# An antibody Fv against an SLH domain

This site asks a binder to cover exposed hydrophobic side chains while accommodating the acidic and basic residues scattered among them, mostly on loops. The target is an SLH domain-containing protein from Bacillaceae.

Target sequence: MCQFYQIGFEDKVTRAAAAVMIGRALKLDGVKRKTAFEDVNATNFASGSIDSAVKSGIISGYPDHTFKPGEAVTRGQLVIF

Starting Fv: VH: QVQLVQSGAEVKKPGASVKVSCKASGYTFTTSTMHWVRQAPGQGLEWIGKIFPSLGLIHFNQKFEDRATLTVDRSTSTVYMELSSLRSEDTAVYYCAKEYRGYLHYWGQGTTVTVSS VL: DIQMTQSPSSLSASVGDRVTITCRTSGNVYDNLAWYQQKPGKAPKLLIYNADDLEDAVPSRFSGSGSGTDYTLTISSLQPEDFATYYCQHEKDNLLTFGGGTKVEIK

Structure prediction before any mutation:
Amino acid sequence: MCQFYQIGFEDKVTRAAAAVMIGRALKLDGVKRKTAFEDVNATNFASGSIDSAVKSGIISGYPDHTFKPGEAVTRGQLVIF
Amino acid sequence: QVQLVQSGAEVKKPGASVKVSCKASGYTFTTSTMHWVRQAPGQGLEWIGKIFPSLGLIHFNQKFEDRATLTVDRSTSTVYMELSSLRSEDTAVYYCAKEYRGYLHYWGQGTTVTVSS
Amino acid sequence: DIQMTQSPSSLSASVGDRVTITCRTSGNVYDNLAWYQQKPGKAPKLLIYNADDLEDAVPSRFSGSGSGTDYTLTISSLQPEDFATYYCQHEKDNLLTFGGGTKVEIK
Repeated sequence: MCQFYQIGFEDKVTRAAAAVMIGRALKLDGVKRKTAFEDVNATNFASGSIDSAVKSGIISGYPDHTFKPGEAVTRGQLVIF
Repeated sequence: QVQLVQSGAEVKKPGASVKVSCKASGYTFTTSTMHWVRQAPGQGLEWIGKIFPSLGLIHFNQKFEDRATLTVDRSTSTVYMELSSLRSEDTAVYYCAKEYRGYLHYWGQGTTVTVSS
Repeated sequence: DIQMTQSPSSLSASVGDRVTITCRTSGNVYDNLAWYQQKPGKAPKLLIYNADDLEDAVPSRFSGSGSGTDYTLTISSLQPEDFATYYCQHEKDNLLTFGGGTKVEIK
């Protein structure tokens, strides 16, 4: 018998991981690159996916010019899942 | 090789609408945002808006939000820009441009729209 | 929200001159800034992206510099084919803005 952990709005992914998931699903350009965010440098594993997802209008950064890549994603921010 | 081929010149009267097409080839159409930019005679570049074809996500320059419409036909890899309630100041060359990594690397040849009585 | 002011609006120069065009932004654009060249009757062509990265096949006499709110396009030795209008561009929060343009004319 398999134990299933509840998966839903309380199961957290980071904003960086969400950007990668979105990029894979939509075949966005994930090649690492410079972003407009102070907290996402070009060597970040998700930099390309973050750049693509933000510029496609799927995910937003914050007014203070951060993306907060380690922060948990809220339900409203996962518009397309 | 990426190519963006736009529909031909249009002459319209004030109050009419115009629909300009941009047929894309040489890349996977649904994975890149398409922008629309216009340029009135002797004037600078003015951004109209953009569409992400996979999701139909659209963003406009506020100036055009009430009059502009962006649509896609995925079967023909074509984006359409429609501008309604035309005025003489809408006379311009209209460009589509494909985004690559946040910048407009590839441009159509332009479509001249003339609005006159 | 970000306004882009290019200076000068036009200039006259001779072949071989060093040309400097500036783009001042109303807020920090964090190097998310591009430069385009446009010749009469043609679509714009990307020259510089990320403030200082040269697009492929663009001659090395073109360079970009600056940070924060002040950015510069430099042509180190103007050539006959460089007479054109130049635009800076920024995008943030799904809003793309061009500068007003700088026309470079033959003296």

Nothing here is measured: structures and outcomes alike are computed predictions. Binder residues carry H: or L: for the heavy or light chain and are numbered sequentially along each, while target residues have no prefix. Each variant is made from, and compared with, the incumbent, the best design so far.

## The Leu26 and His65 flanks

The first variant is H:p.Ser54Leu + L:p.Lys92Phe, and the predicted result is a gain in binding over the start. H:Leu54 packs against Leu26, which the serine only grazes. L:Phe92 keeps the lysine's contact with His65 and adds Ala36 and Phe37. Both plausibly bury more nonpolar surface, though their contributions cannot be separated. Both are carried forward.

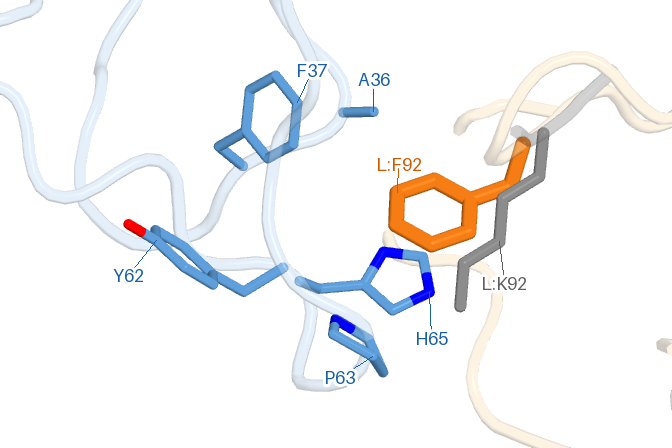
L:p.Lys92Phe beside Ala36, Phe37 and His65, with the old side chain gray, the new one orange and target residues blue. These views use one predicted model apiece and draw its polar contacts as dashes; only those that persist from model to model count as bonds in the text.

With H:p.Leu54Phe + H:p.Tyr100Arg + L:p.Tyr30Phe, predicted binding weakens. H:Phe54 still meets Leu26, while H:Arg100 loses the tyrosine's faint touch on Asp29. L:Phe30 stays against Glu38 and His65 but, lacking the hydroxyl, gives up the hydrogen bond to Glu38, which may be part of the cost.

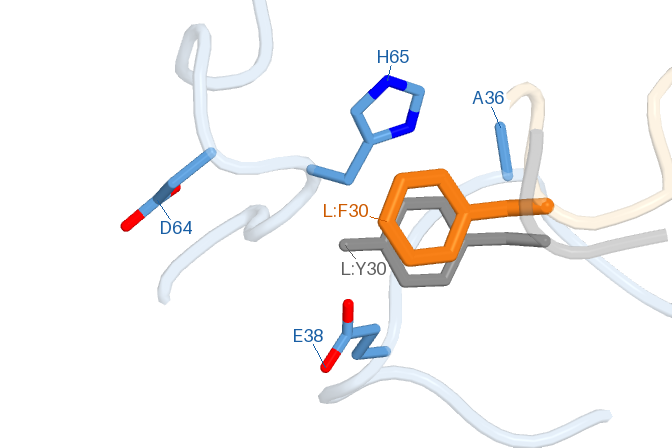
L:p.Tyr30Phe near Glu38 and His65.

## The heavy-chain loops and the light-chain rim

When H:p.Arg101Tyr + L:p.Tyr30His is introduced, modelled binding declines sharply. No reliable pose emerges, so the new contacts are unknown. In the incumbent, H:Arg101 forms a salt bridge with Asp29 that a neutral tyrosine could not replace.

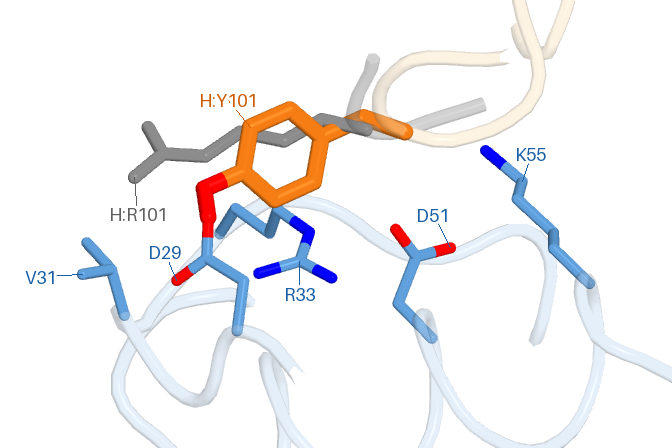
H:p.Arg101Tyr with Asp29, Val31 and Arg33.

For H:p.Leu55Tyr + L:p.Tyr30Leu + L:p.Asn94Arg, the prediction is a large loss. H:Tyr55 contacts Leu26 instead of Ile58, and H:Leu54 comes off Leu26. L:Leu30 lies against Phe37 and Glu38 without the tyrosine's hydrogen bond. L:Arg94 gains a hydrogen bond to the Gly57 backbone, apparently too little to compensate.

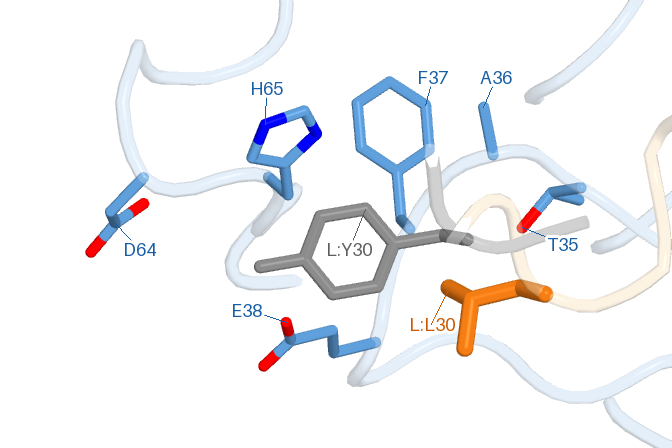
L:p.Tyr30Leu near Phe37, Glu38 and His65.

With H:p.Gly102Leu alone, predicted binding weakens greatly. The glycine just brushes Lys55, and the leucine variant cannot be placed with confidence. There may be no room for a side chain, or the loop may need a backbone conformation that glycine adopts more easily.

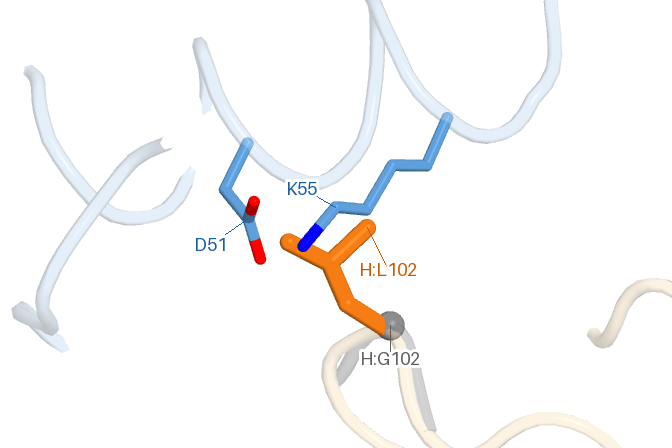
H:p.Gly102Leu laid onto the incumbent's pose, beside Asp51 and Lys55.

When H:p.Phe52Tyr goes into the incumbent, computed binding falls steeply. The phenylalanine sits against Leu28, Ser56 and Ile58, and adding just a hydroxyl leaves the pose uncertain. I suspect this largely nonpolar patch offers the oxygen neither space nor a partner to replace water.

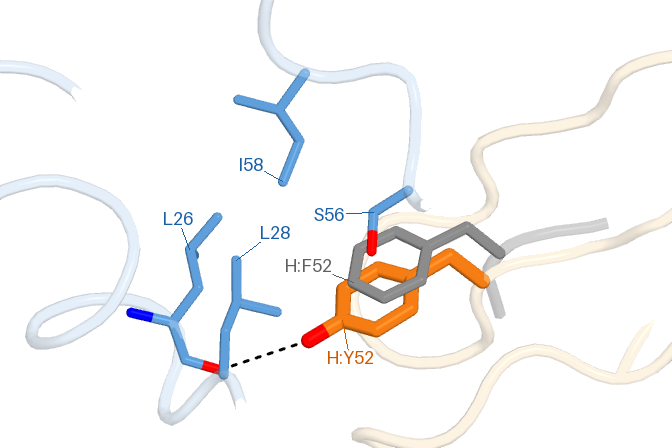
H:p.Phe52Tyr among Leu26, Leu28, Ser56 and Ile58.

For H:p.Thr31Lys + L:p.Tyr30Leu + L:p.Phe92Gly, the modelled result is a large loss. H:Lys31 contacts Lys27 in place of Leu28, and L:Leu30 keeps its packing but not the hydrogen bond to Glu38. L:Gly92 has no side chain to cover Ala36, Phe37 and His65, which is probably costly.

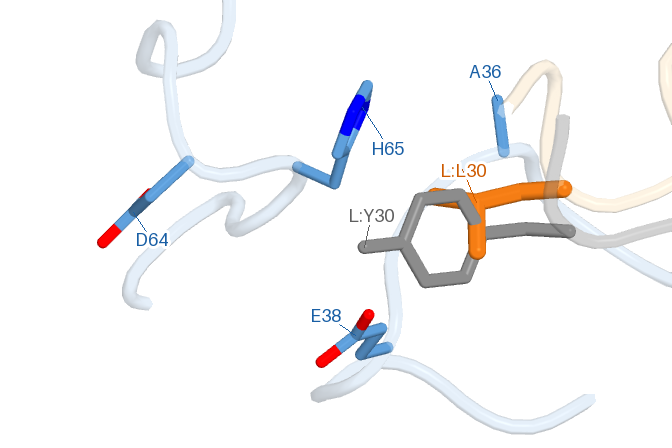
L:p.Tyr30Leu with Ala36, Glu38 and His65.

With L:p.Asn28Thr + L:p.Asn94Leu, predicted binding holds about steady. L:Thr28 skims His65 as the asparagine does. L:Leu94 settles against Lys55 and Gly57, but the closer contact brings no evident net benefit, and neither edit is kept.

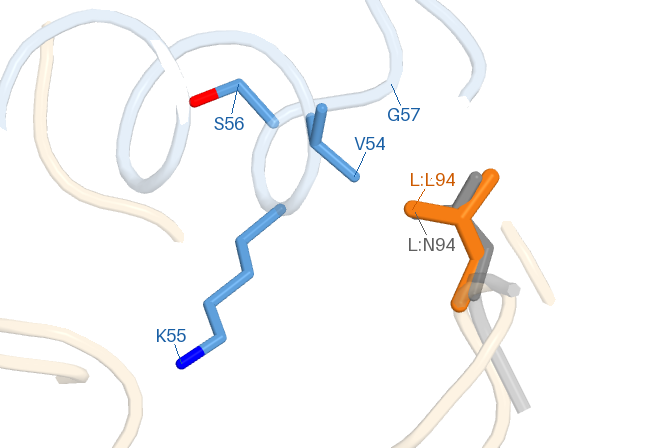
L:p.Asn94Leu beside Val54, Lys55 and Gly57.

When H:p.Tyr100Phe + H:p.Arg101Asn + L:p.Asn28Tyr is introduced, expected binding drops sharply, leaving no trustworthy pose. H:Tyr100 and L:Asn28 make only marginal contacts, so suspicion falls on H:Asn101, which is short and lacks the charge to pair with Asp29.

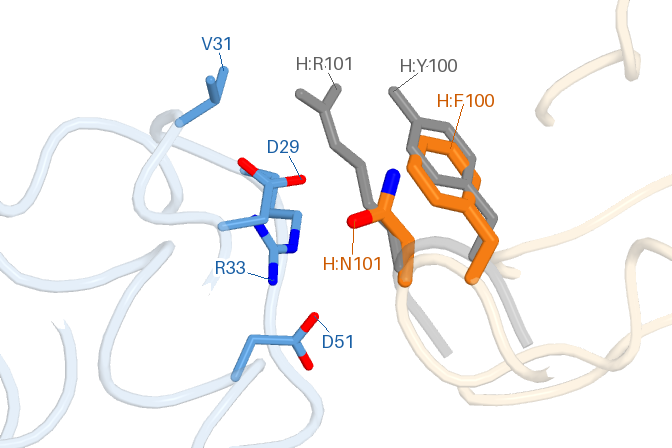
H:p.Arg101Asn and H:p.Tyr100Phe near Asp29, Val31 and Arg33.

## The heavy-chain periphery

For H:p.His105Asp, the prediction is a gain over the incumbent. Neither side chain makes lasting contact with the target. Elsewhere, L:Glu91 now packs against Lys55 and L:Asn94 hydrogen-bonds to the Val54 backbone, while L:Asn50 leaves Lys34. The effect looks indirect, and the contacts do not show how it arises. The edit is carried forward.

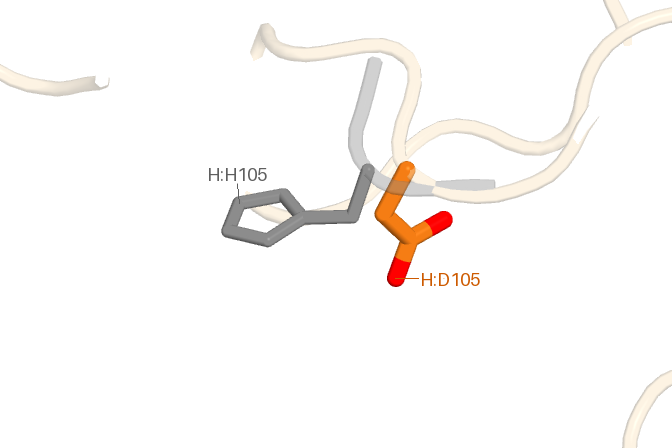
H:p.His105Asp, with no target residue close enough to draw.

With H:p.Ser32Tyr, modelled binding weakens. This position also has no steady contact before or after, but neighbouring H:Thr31 loses Leu28, so the bulky ring may disturb the loop.

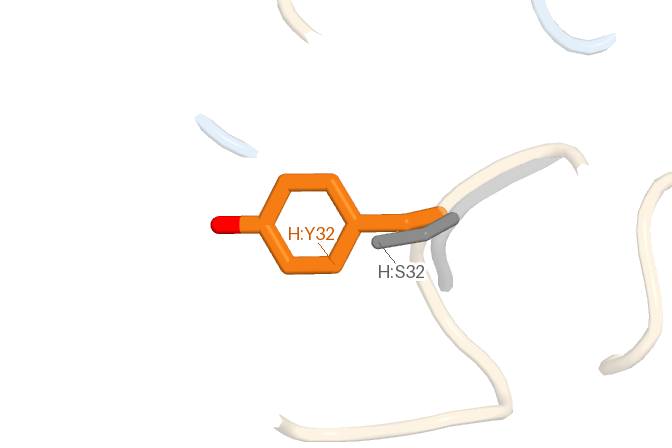
H:p.Ser32Tyr, with no target residue near enough to show.

## CDR-L1, CDR-L3 and CDR-H3

When L:p.Tyr30Asn + L:p.Phe92Gln is introduced, predicted binding declines greatly, and the pose is unreliable. Both rings that lie against His65 become smaller polar amides, which presumably cover this surface poorly.

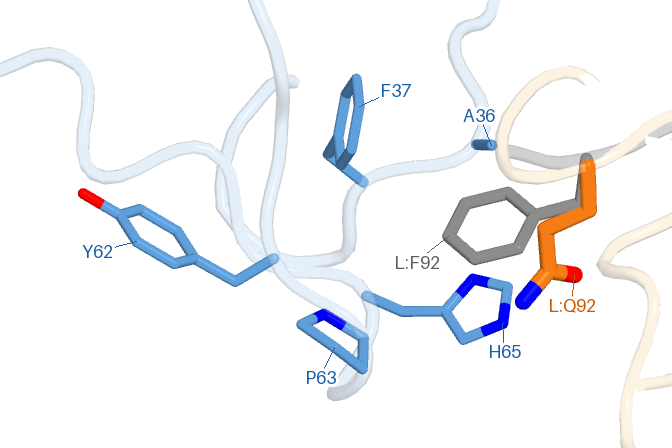
L:p.Phe92Gln laid onto the incumbent's pose, near Ala36, Phe37 and His65.

For H:p.Tyr100Glu + H:p.Arg101Tyr + H:p.Gly102Leu, the computed result is a large loss, again without a dependable pose. The variant removes the partner of Asp29, puts an acid nearby, and includes the leucine already disfavored on its own.

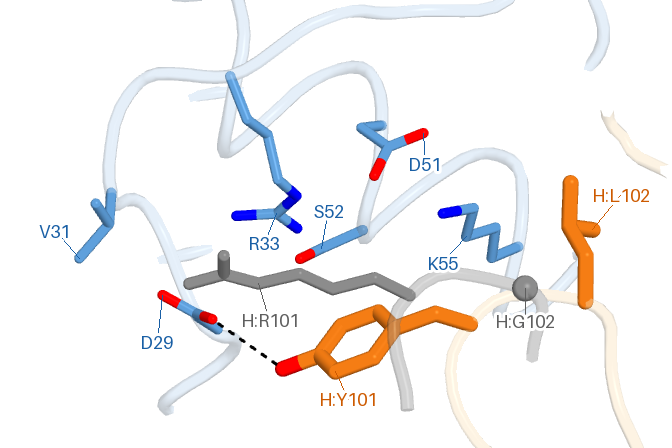
H:p.Arg101Tyr and H:p.Gly102Leu with Asp29, Arg33, Asp51 and Lys55.

With H:p.Thr31Asp + L:p.Phe92Tyr + L:p.Asn94Gly, predicted binding weakens severely. H:Asp31 lets go of Leu28, and L:Gly94 loses the hydrogen bond to Val54. L:Tyr92 hydrogen-bonds to the Tyr62 backbone but gives up Phe37. The new polar contact seems not to repay these losses.

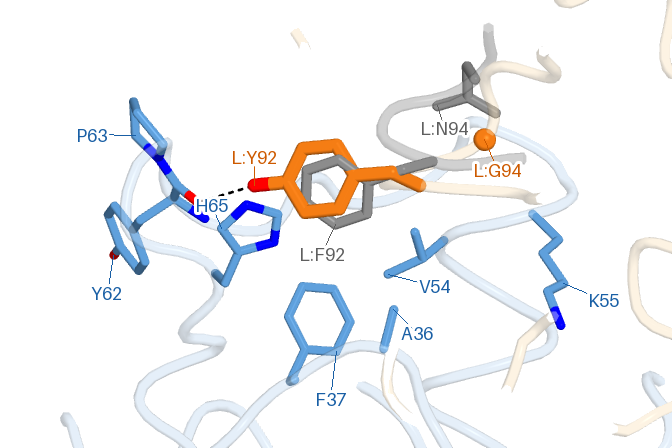
L:p.Phe92Tyr and L:p.Asn94Gly with Phe37, Val54, Tyr62 and His65.

When H:p.Leu54Phe + H:p.Tyr100Phe + L:p.Phe92His enters the incumbent, modelled binding falls steeply. The edited heavy-chain positions keep their contacts, whereas the smaller, more polar L:His92 loses Ala36 and Phe37 and scarcely reaches His65. That is the likeliest cause, though packing by H:Thr31 and L:Glu91 also goes.

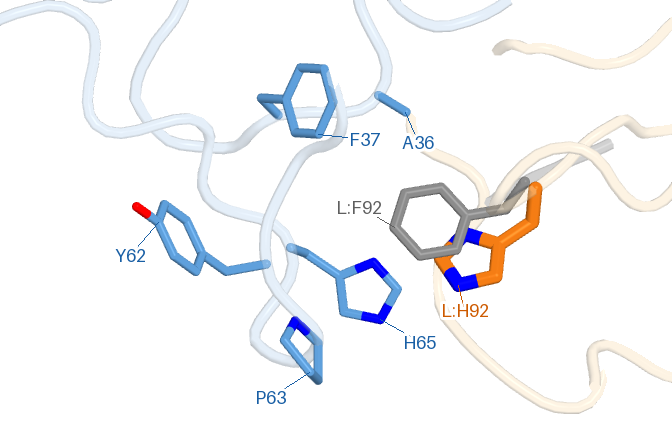
L:p.Phe92His beside Ala36, Phe37 and His65.

For L:p.Tyr30Arg + L:p.Asn32Asp + L:p.Leu96Trp, the predicted result is a gain. L:Arg30 preserves the packing against Glu38 and His65, forms a salt bridge with Glu38, and hydrogen-bonds to His65, with a backbone hydrogen bond to Lys34 besides. L:Asp32 forms a salt bridge with Lys34, where the asparagine only grazes Thr35 and Ala36. L:Trp96, like the leucine, has no steady contact. Charge complementarity is the natural reading, but no edit is isolated. All three are carried forward.

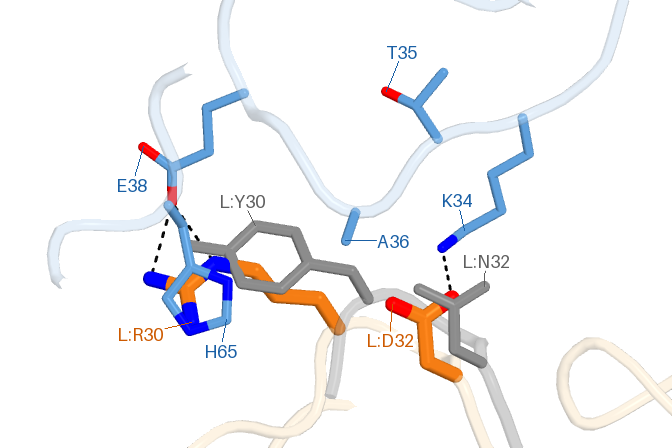
L:p.Tyr30Arg and L:p.Asn32Asp with Lys34, Glu38 and His65.

## Around Ile58, Phe37 and Asp29

With H:p.Leu55Ile + H:p.Leu57Gly + L:p.Phe92Ile, expected binding weakens greatly. H:Ile55 hardly reaches Ile58, H:Gly57 loses the target's Gly57 and Ile58, and L:Ile92 retains only a glancing touch on His65. The light-chain salt bridges to Glu38, Lys34 and Lys55 also vanish, suggesting that the packing helps hold those charges in register.

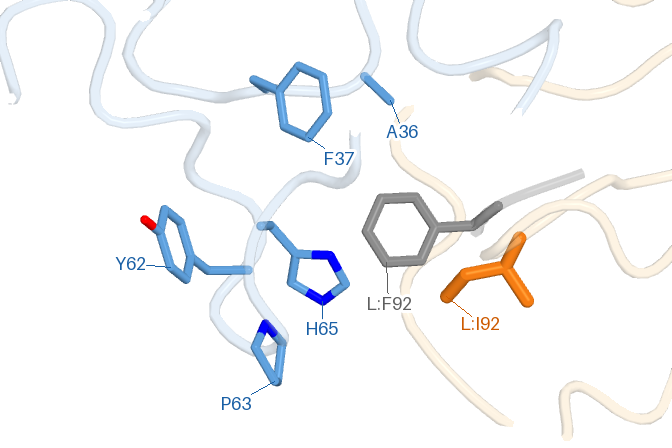
L:p.Phe92Ile near Ala36, Phe37 and His65.

When H:p.Thr31Lys + H:p.Arg101His + L:p.Arg30Leu is introduced, predicted binding declines sharply. H:His101 offers Asp29 a hydrogen bond in place of a salt bridge. L:Leu30 keeps the packing and backbone bond but loses the polar links to Glu38 and His65. H:Lys31 shifts from Leu28 to Lys27, and H:Phe52 comes off Leu28 and Ile58, so lost charge pairing and lost packing may both contribute.

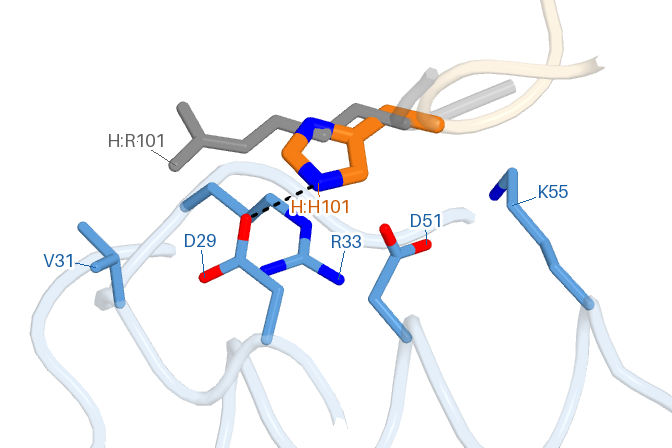
H:p.Arg101His with Asp29, Val31 and Arg33.

## The whole interface

The best design overall is H:p.Ser54Leu + H:p.His105Asp + L:p.Tyr30Arg + L:p.Asn32Asp + L:p.Lys92Phe + L:p.Leu96Trp. It is predicted to bind far better than the start, with a confidently modelled interface.

Final Fv: VH: QVQLVQSGAEVKKPGASVKVSCKASGYTFTTSTMHWVRQAPGQGLEWIGKIFPLLGLIHFNQKFEDRATLTVDRSTSTVYMELSSLRSEDTAVYYCAKEYRGYLDYWGQGTTVTVSS VL: DIQMTQSPSSLSASVGDRVTITCRTSGNVRDDLAWYQQKPGKAPKLLIYNADDLEDAVPSRFSGSGSGTDYTLTISSLQPEDFATYYCQHEFDNLWTFGGGTKVEIK

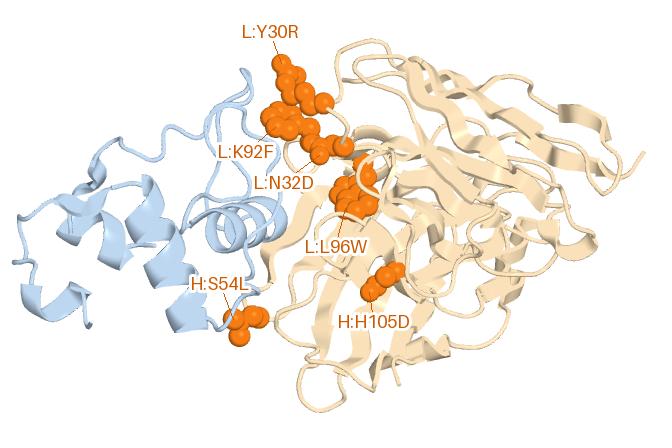
The final complex, target pale blue and binder pale orange, with side chains that differ from the start as orange spheres.

The predictions favor nonpolar cover from both chains. H:Phe52, H:Leu54, H:Leu55 and H:Leu57, helped by H:Thr31, cover the patch formed by Leu26, Leu28 and Ile58. L:Phe92 covers Ala36, Phe37 and His65, and every variant that replaces it fares far worse, although each carries other edits too.

Around that packing, they favor matched charges: H:Arg101 for Asp29, L:Arg30 for Glu38, L:Asp32 for Lys34 and L:Glu91 for Lys55. H:Lys50 and L:Asn94 add hydrogen bonds to the target backbone, and H:Asp105 is preferred to histidine despite making no steady contact.

The clearest things to avoid, each modelled alone, are a hydroxyl on H:Phe52, leucine in place of H:Gly102 and, less severely, tyrosine in place of H:Ser32. The combined variants also argue against exchanging either interface arginine for a neutral residue, or trimming the hydrophobic side chains that lie against Ile58 and Phe37.